Student: The target is the UPF0029 domain-containing protein from Methylotenera sp.: MALDAAKIGDFVEMQTVQLTIDYKQMDYLTRVLAKCNGTIVDKAFKERIDLLVTLPANEVESFLSRFAL

The starting nanobody, numbered sequentially along its chain, is: QVQLQESGGGLVQAGGSLRLSCAASGRTFSSYNMGWFRQAPGKEREFVATILRLNGGTYYTDSVKGRFTISRDNAKNTVYLQMNSLKPDDTAVYYCAASRIWNQRYSLEGLVDYWGQGTQVTVSS

Here is the predicted structure of the unmutated complex.
């Protein structure tokens, strides 16, 4: 079988978001990021958790709507 | 909970410099990303610069890169915008902004939690 198309993953514009959450939200955020194909790129554990995340541009508004409360 | 007051605006000739200050009062200045927006007459308010709370990272709109520098002094609860090589197109009311959430591609006004009242910057040719 000829390789008629390289198995190239979709090129998706990724965007960076900075937000702060409570410790009790961490598991929920992790699940939401997994569904949005996002990742945590930096974090700081203080009174609350500061996060820097990346996720596809088309998922950012949905993601923020879940955590803008 | 947070009140923001800009200062340092004024009239300056093209090529000149100004430093804007934004003093914050209220509880936790260090809990917010700080930034500047501007609004020229007849235009929508636009993002200028942000400094992130997490890592101190700075982001700028393309038209000001290399000319403007944002910085913060957490001890004084103050954020600054150093504006060099000013152009007539920089004429606008400049607003200080504080936000808990920031998005790199969309520096959206809807994410801003607190706005200052604005300070006028006028750059004459």
């Amino acid at each position: 079988m000829a390789l008629d198309a390289a198995k190239i993953g979709d090129f998706v514009e990724m965007q960076t978001v900075q937000l702060t959450i409570d410790y009790k939200q961490m598991d929920y955020l992790t699940r939401v990021l997994a569904k949005c194909n996002g990742t945590i790129v930096d974090k700081a554990f203080k009174e609350r958790i500061d996060l820097l995340v990346t996720l596809p541009a088309n998922e950012v508004e949905s993601f923020l709507s879940r955590f803008a409360l | 909970q947070v009140q923001l007051q800009e200062s340092g605006g004024g009239l300056v000739q093209a090529g000149g410099s100004l430093r804007l200050s934004c003093a914050a009062s209220g509880r936790t200045f260090s809990s917010y990303n700080m930034g500047w927006f501007r609004q020229a007459p007849g235009k929508e308010r636009e993002f200028v610069a942000t400094i992130l709370r997490l890592n101190g990272g700075t982001y700028y709109t393309d038209s000001v890169k290399g000319r403007f520098t944002i910085s913060r002094d957490n001890a004084k609860n103050t954020v600054y915008l150093q504006m060099n090589s000013l152009k007539p197109d920089d004429t606008a009311v400049y607003y200080c902004a504080a936000s808990r959430i920031w998005n790199q591609r969309y520096s959206l006004e809807g994410l801003v939690d607190y706005w200052g009242q604005g300070t006028q910057v006028t750059v004459s040719s």

Tutor: All the structures and binding outcomes here come from computation, and none is a measurement.

Student: What does R105K/L111M do in the nanobody's CDR3 loop?

Tutor: Predicted binding is unchanged. Both substitutions are conservative, keeping a positive charge at 105 and a hydrophobic side chain at 111. Neither the starting design nor this variant settles into a reliable position on the target, so there are no contacts to compare. The starting design remains the parent, the best design so far.

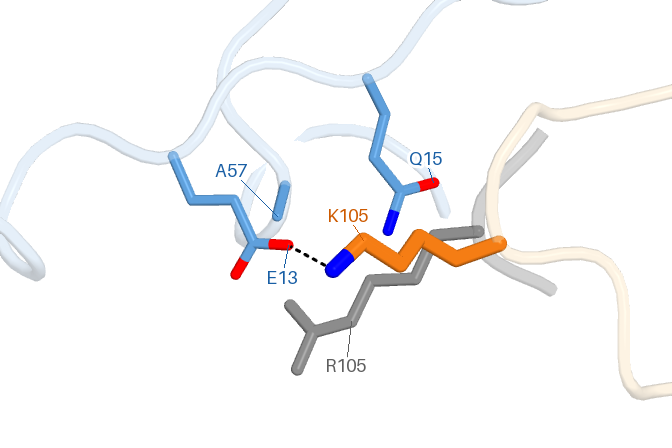
R105K near target E13, Q15 and A57, with the old side chain gray, the new one orange and target residues blue. Here and below, any dashes link polar atoms that lie close in one sampled model; the description keeps to bonds found in a majority of the models.

Student: What about R105S?

Tutor: Again there is no predicted change. Serine removes the charge and most of the length of this CDR3 side chain, but the nanobody's placement stays uncertain, so this says little about what the position needs.

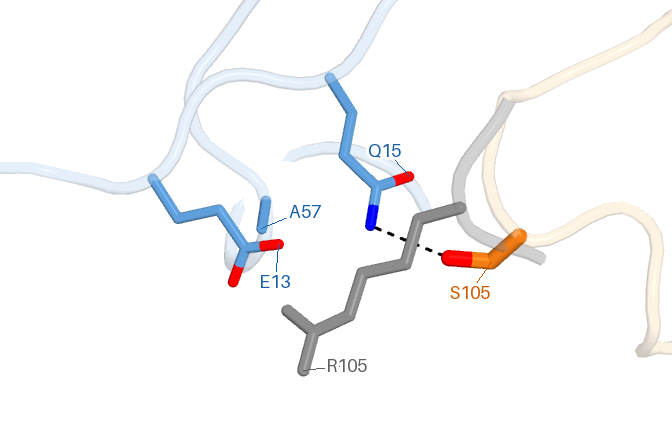
R105S with target E13, Q15 and A57.

Student: And R100V/L111F, both in CDR3?

Tutor: That is a predicted loss. A long, charged side chain becomes short and branched, while a leucine becomes aromatic. Without a dependable model of the complex, contacts cannot explain the drop, and either substitution could be responsible.

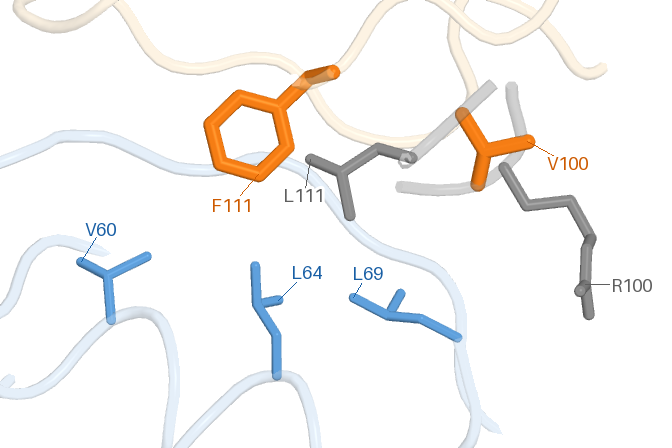
R100V/L111F with target V60, L64 and L69.

Student: How does N55W/R105G fare?

Tutor: Predicted binding is reduced. A bulky ring replaces a small polar group in CDR2, and glycine removes a side chain from CDR3. Crowding or a looser loop could be at work, but no trustworthy binding geometry supports either guess.

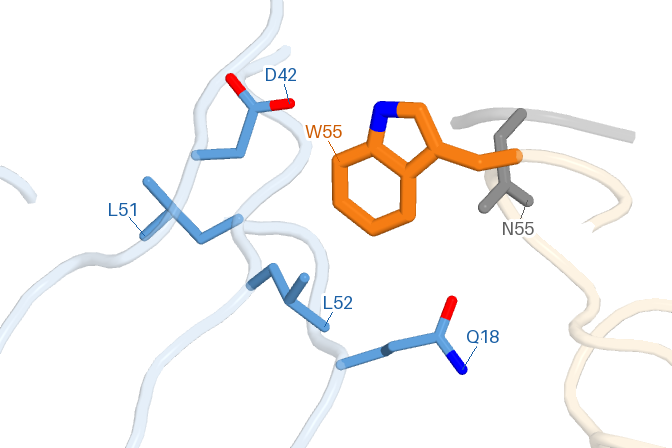
N55W with target Q18, D42, L51 and L52.

Student: What happens with R53H/R100S?

Tutor: The prediction stays about level. The nanobody gives up an arginine in CDR2 and another in CDR3, and shedding that positive charge still leaves it without a defined place on the target.

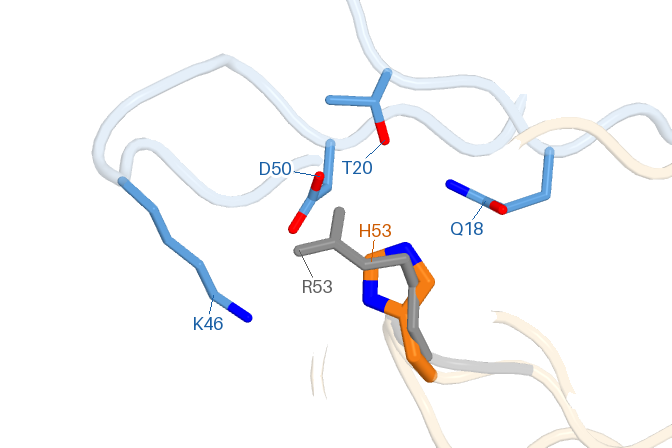
R53H with target Q18, T20, K46 and D50.

Student: And R105K on its own?

Tutor: Predicted binding is unchanged, with the docking still unresolved. Lysine keeps the charge on a slimmer tip. Since R105K/L111M is neutral too, there is no sign that those two substitutions mask each other.

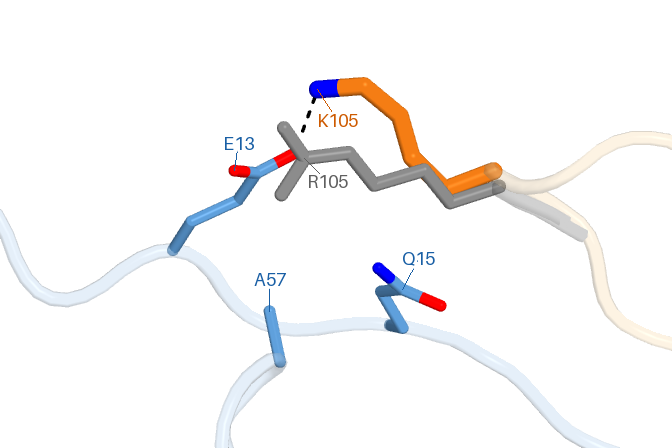
R105K alone, with target E13, Q15 and A57.

Student: What comes of N103D/Y106L?

Tutor: Neither a gain nor a loss is predicted. CDR3 acquires a negative charge and trades an aromatic ring for an aliphatic side chain, but no credible interface appears.

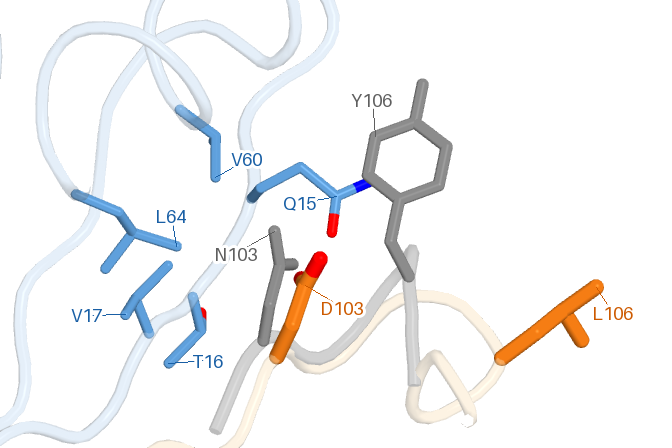
N103D/Y106L with target Q15, T16, V17, V60 and L64.

Student: How about L111W?

Tutor: It leaves predicted binding where it is. Tryptophan offers much more surface than leucine, yet extra bulk at this CDR3 position is not enough to anchor the nanobody in the model.

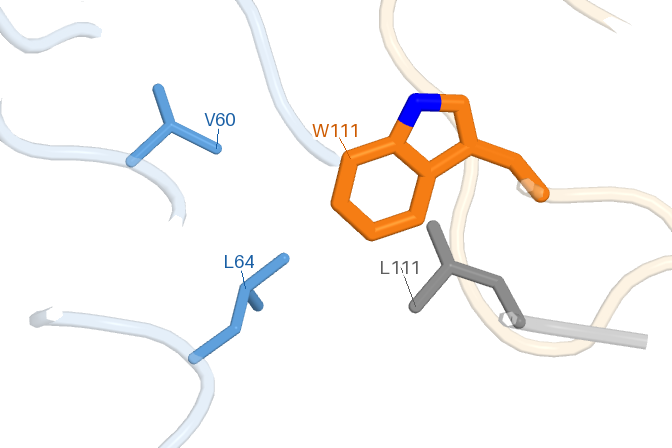
L111W with target V60 and L64.

Student: What does I101N/L111I give?

Tutor: Predicted binding holds steady. One CDR3 position turns polar and the other moves its branch closer to the backbone. With the placement still in doubt, I cannot tie either to a target residue.

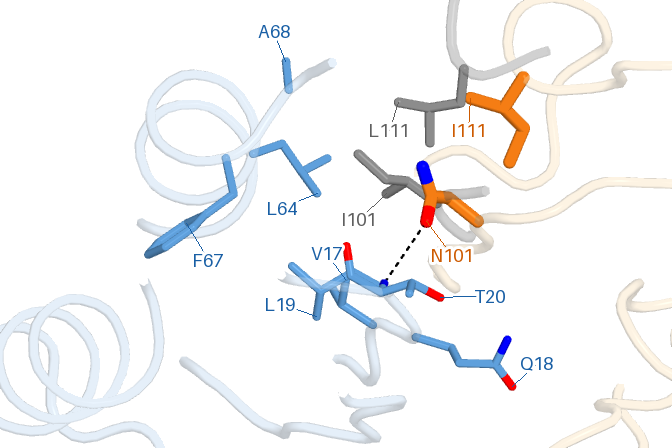
I101N/L111I with target V17, Q18, L19, T20, L64, F67 and A68.

Student: And Q104L?

Tutor: This gives a predicted loss, and it belongs to a single substitution. Leucine lacks glutamine's hydrogen-bonding amide, so this CDR3 position may prefer a polar side chain. That is an inference from chemistry, since neither design has reliable contacts.

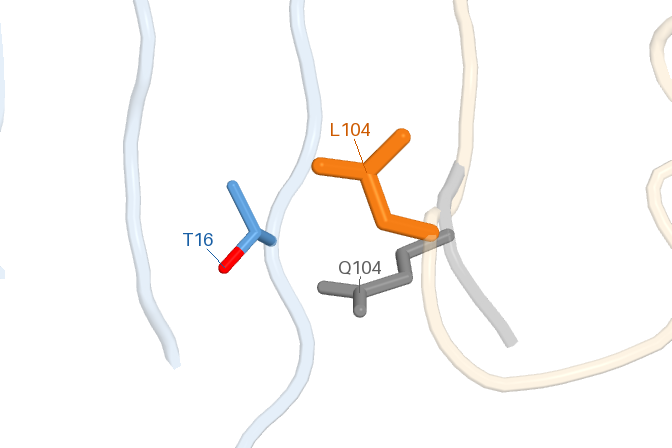
Q104L with target T16.

Student: What is the effect of R53Y/N103K?

Tutor: Predicted binding is essentially the same. A positive charge leaves CDR2, where an aromatic ring takes its place, and another arrives in CDR3. How the two proteins meet remains unclear.

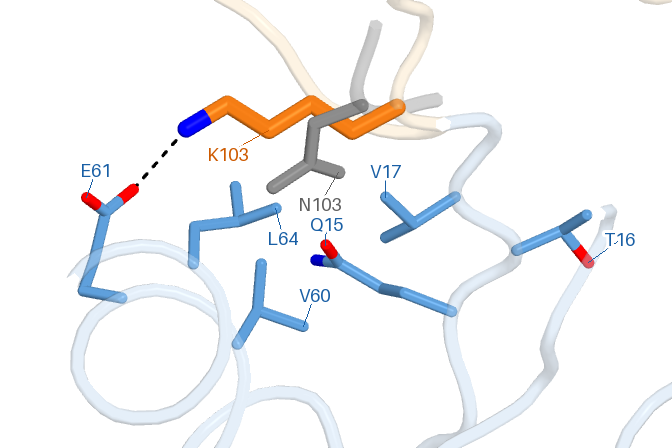
N103K with target Q15, T16, V17, V60, E61 and L64.

Student: How does R100L/W102Y turn out?

Tutor: Predicted binding is reduced. CDR3 loses a charge and gets a smaller aromatic ring, with no contacts firm enough to explain the result. Both variants with a hydrophobic residue at 100 lose ground, whereas the one with serine does not, but each carries a second substitution.

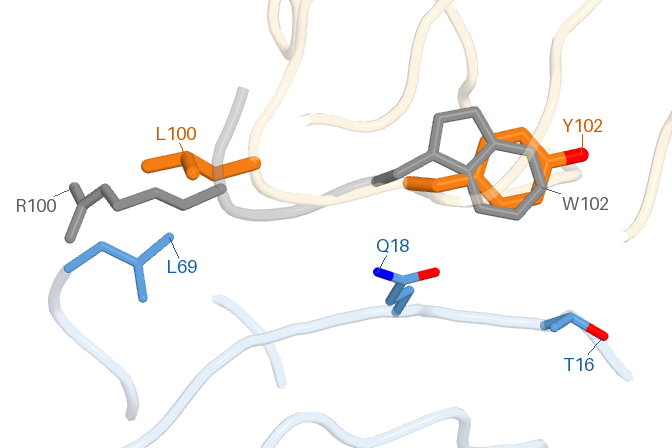
R100L/W102Y with target T16, Q18 and L69.

Student: What about W102M/R105N?

Tutor: The result is a predicted loss, again without a settled complex. Replacing R105 alone with lysine or serine is neutral, and both variants lacking W102 fall behind. That suggests the large ring is useful, though no variant tests it alone.

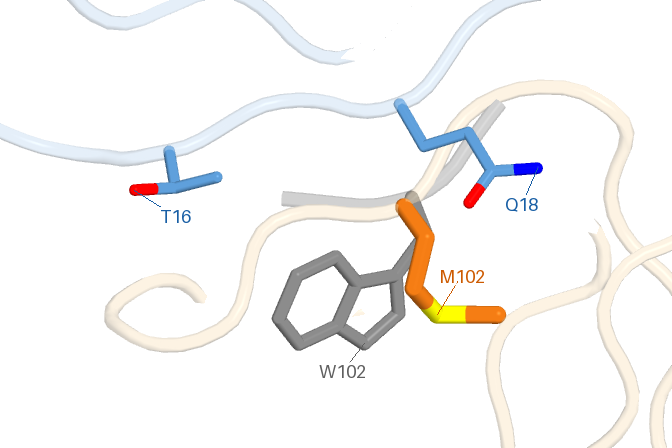
W102M with target T16 and Q18.

Student: And L54I/N103I?

Tutor: Predicted binding is improved. Where the parent has no reliable placement, this variant has a defined interface. In CDR2, I54 lies against target D42, K43, A44, D50, L51 and L52, all strand residues. In CDR3, I103 rests on target V17.

Isoleucine branches close to the backbone, which may help I54 fit that strand surface, and a hydrophobic residue at 103 plausibly suits a valine better than asparagine, aspartate or lysine does. The substitutions arrive together, so neither gets sole credit. This variant becomes the parent.

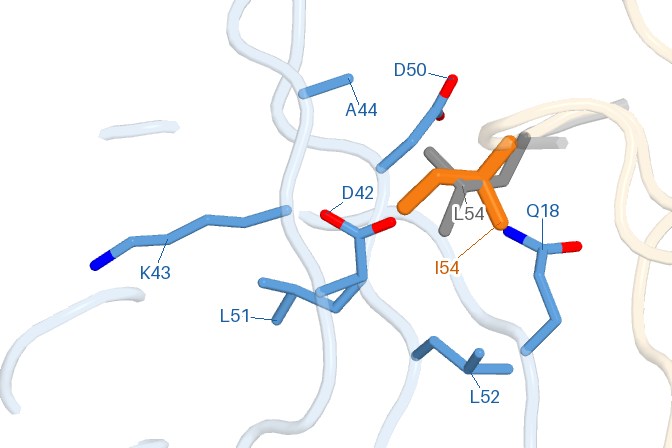
L54I with target Q18, D42, K43, A44, D50, L51 and L52.

Student: What does G57R do?

Tutor: It brings a large predicted gain. The glycine in CDR2 makes no consistent contact with the target. Arginine forms a salt bridge with target D42 and lies against both that residue and target L52. It probably suits the spot because its long stem can cover the leucine while its charged tip meets the aspartate.

New packing also appears elsewhere, between binder N33 and target Q18 and between binder R53 and target T20, so the whole nanobody may be seated better. G57R is carried forward into the parent.

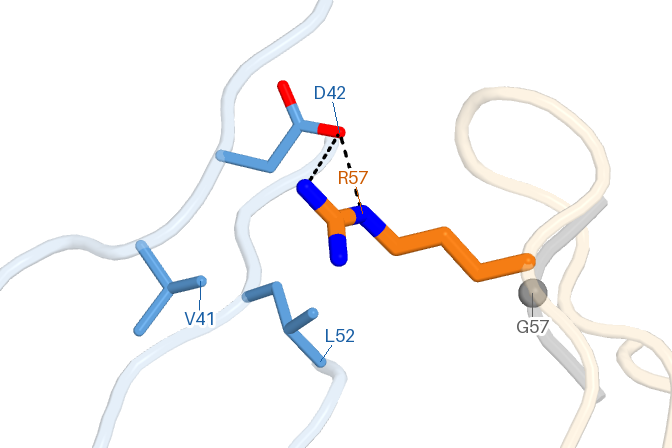
G57R with target V41, D42 and L52.

Student: How does R53K/I103V compare?

Tutor: There is a predicted gain. In CDR2, the parent's R53 packs against target Q18, T20 and D50, with a hydrogen bond to T20 and a salt bridge to D50. Lysine keeps all of this except the packing against T20. In CDR3, the smaller V103 keeps the contact with target V17 and adds helix residue V60, while binder I101 now reaches target L64.

Trimming these side chains may let the loops sit closer while preserving their chemistry, though their contributions cannot be separated. Both join the parent.

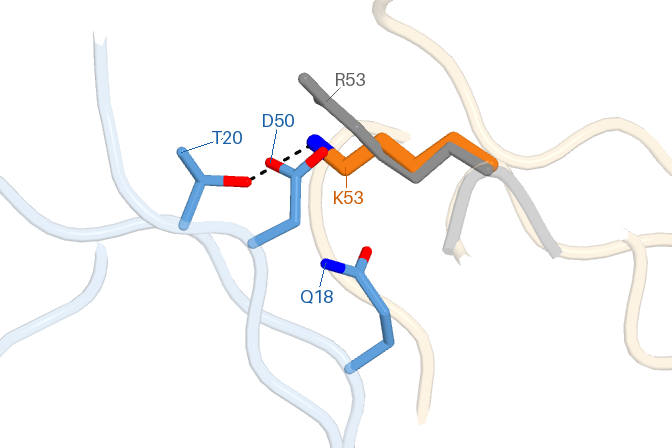
R53K with target Q18, T20 and D50.

Student: What about R105G/G110R?

Tutor: Predicted binding is unchanged. Binder R105 forms a salt bridge with target E13 and leans on target Q15, and glycine gives up both. Meanwhile position 110, also in CDR3, goes from no lasting contact to a salt bridge with target E61. One bridge may offset the other, or neither may matter much. The parent stays as it is.

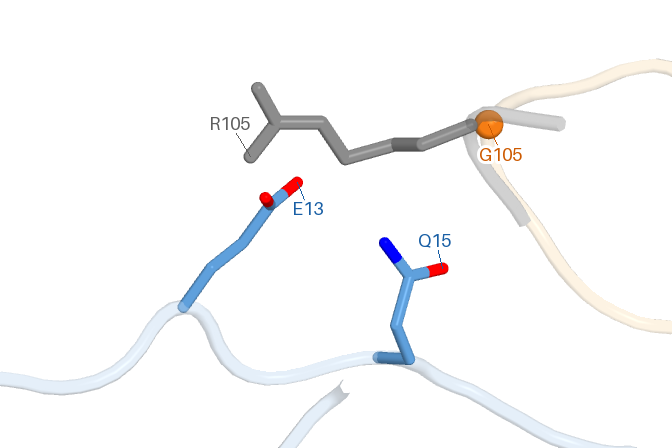
R105G with target E13 and Q15.

Student: Which design is best overall?

Tutor: The one carrying R53K/L54I/G57R/N103V relative to the start. It shows a large predicted gain, and its modelled interface is moderately confident.

Its sequence is: QVQLQESGGGLVQAGGSLRLSCAASGRTFSSYNMGWFRQAPGKEREFVATILKINGRTYYTDSVKGRFTISRDNAKNTVYLQMNSLKPDDTAVYYCAASRIWVQRYSLEGLVDYWGQGTQVTVSS

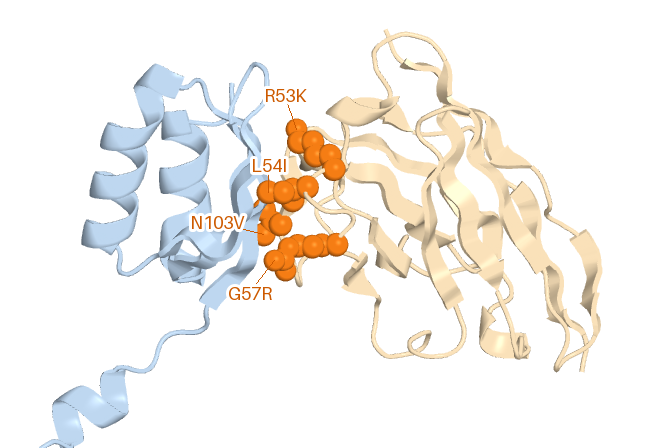
The final complex, with the target pale blue, the binder pale orange and side chains that differ from the start as orange spheres.

Student: So what does this target want from a binder?

Tutor: The predictions favor a CDR2 that covers the target's strands and pairs with their acidic residues. The clearest case is arginine at binder 57, facing target D42. Alongside it, they favor lysine at 53 for target D50 and T20, and isoleucine at 54 for packing, though each comes with a second substitution. Binder N55 hydrogen-bonds to target D42, binder L52 rests on target Q18 and L52, and N33 in CDR1 hydrogen-bonds to target Q18.

In CDR3, they favor a loop that runs along the target's strand, with backbone hydrogen bonds from binder W102 to target Q18 and from binder Q104 to target T16. A further hydrogen bond between Q104 and T16 may explain the predicted loss with leucine there. Compact hydrophobic side chains suit the positions facing the helix, with binder V103 against target V17 and V60, and binder I101 against target L64 and nearby A68. At the edge, binder Y106 and R105 meet target Q15, and R105 pairs with target E13, although that arginine looks replaceable.

The predictions argue against leucine at binder 104 and, more tentatively, against replacing W102, putting tryptophan at 55 or making 100 hydrophobic. Those warnings all come from designs with uncertain placement, and only Q104L stands alone.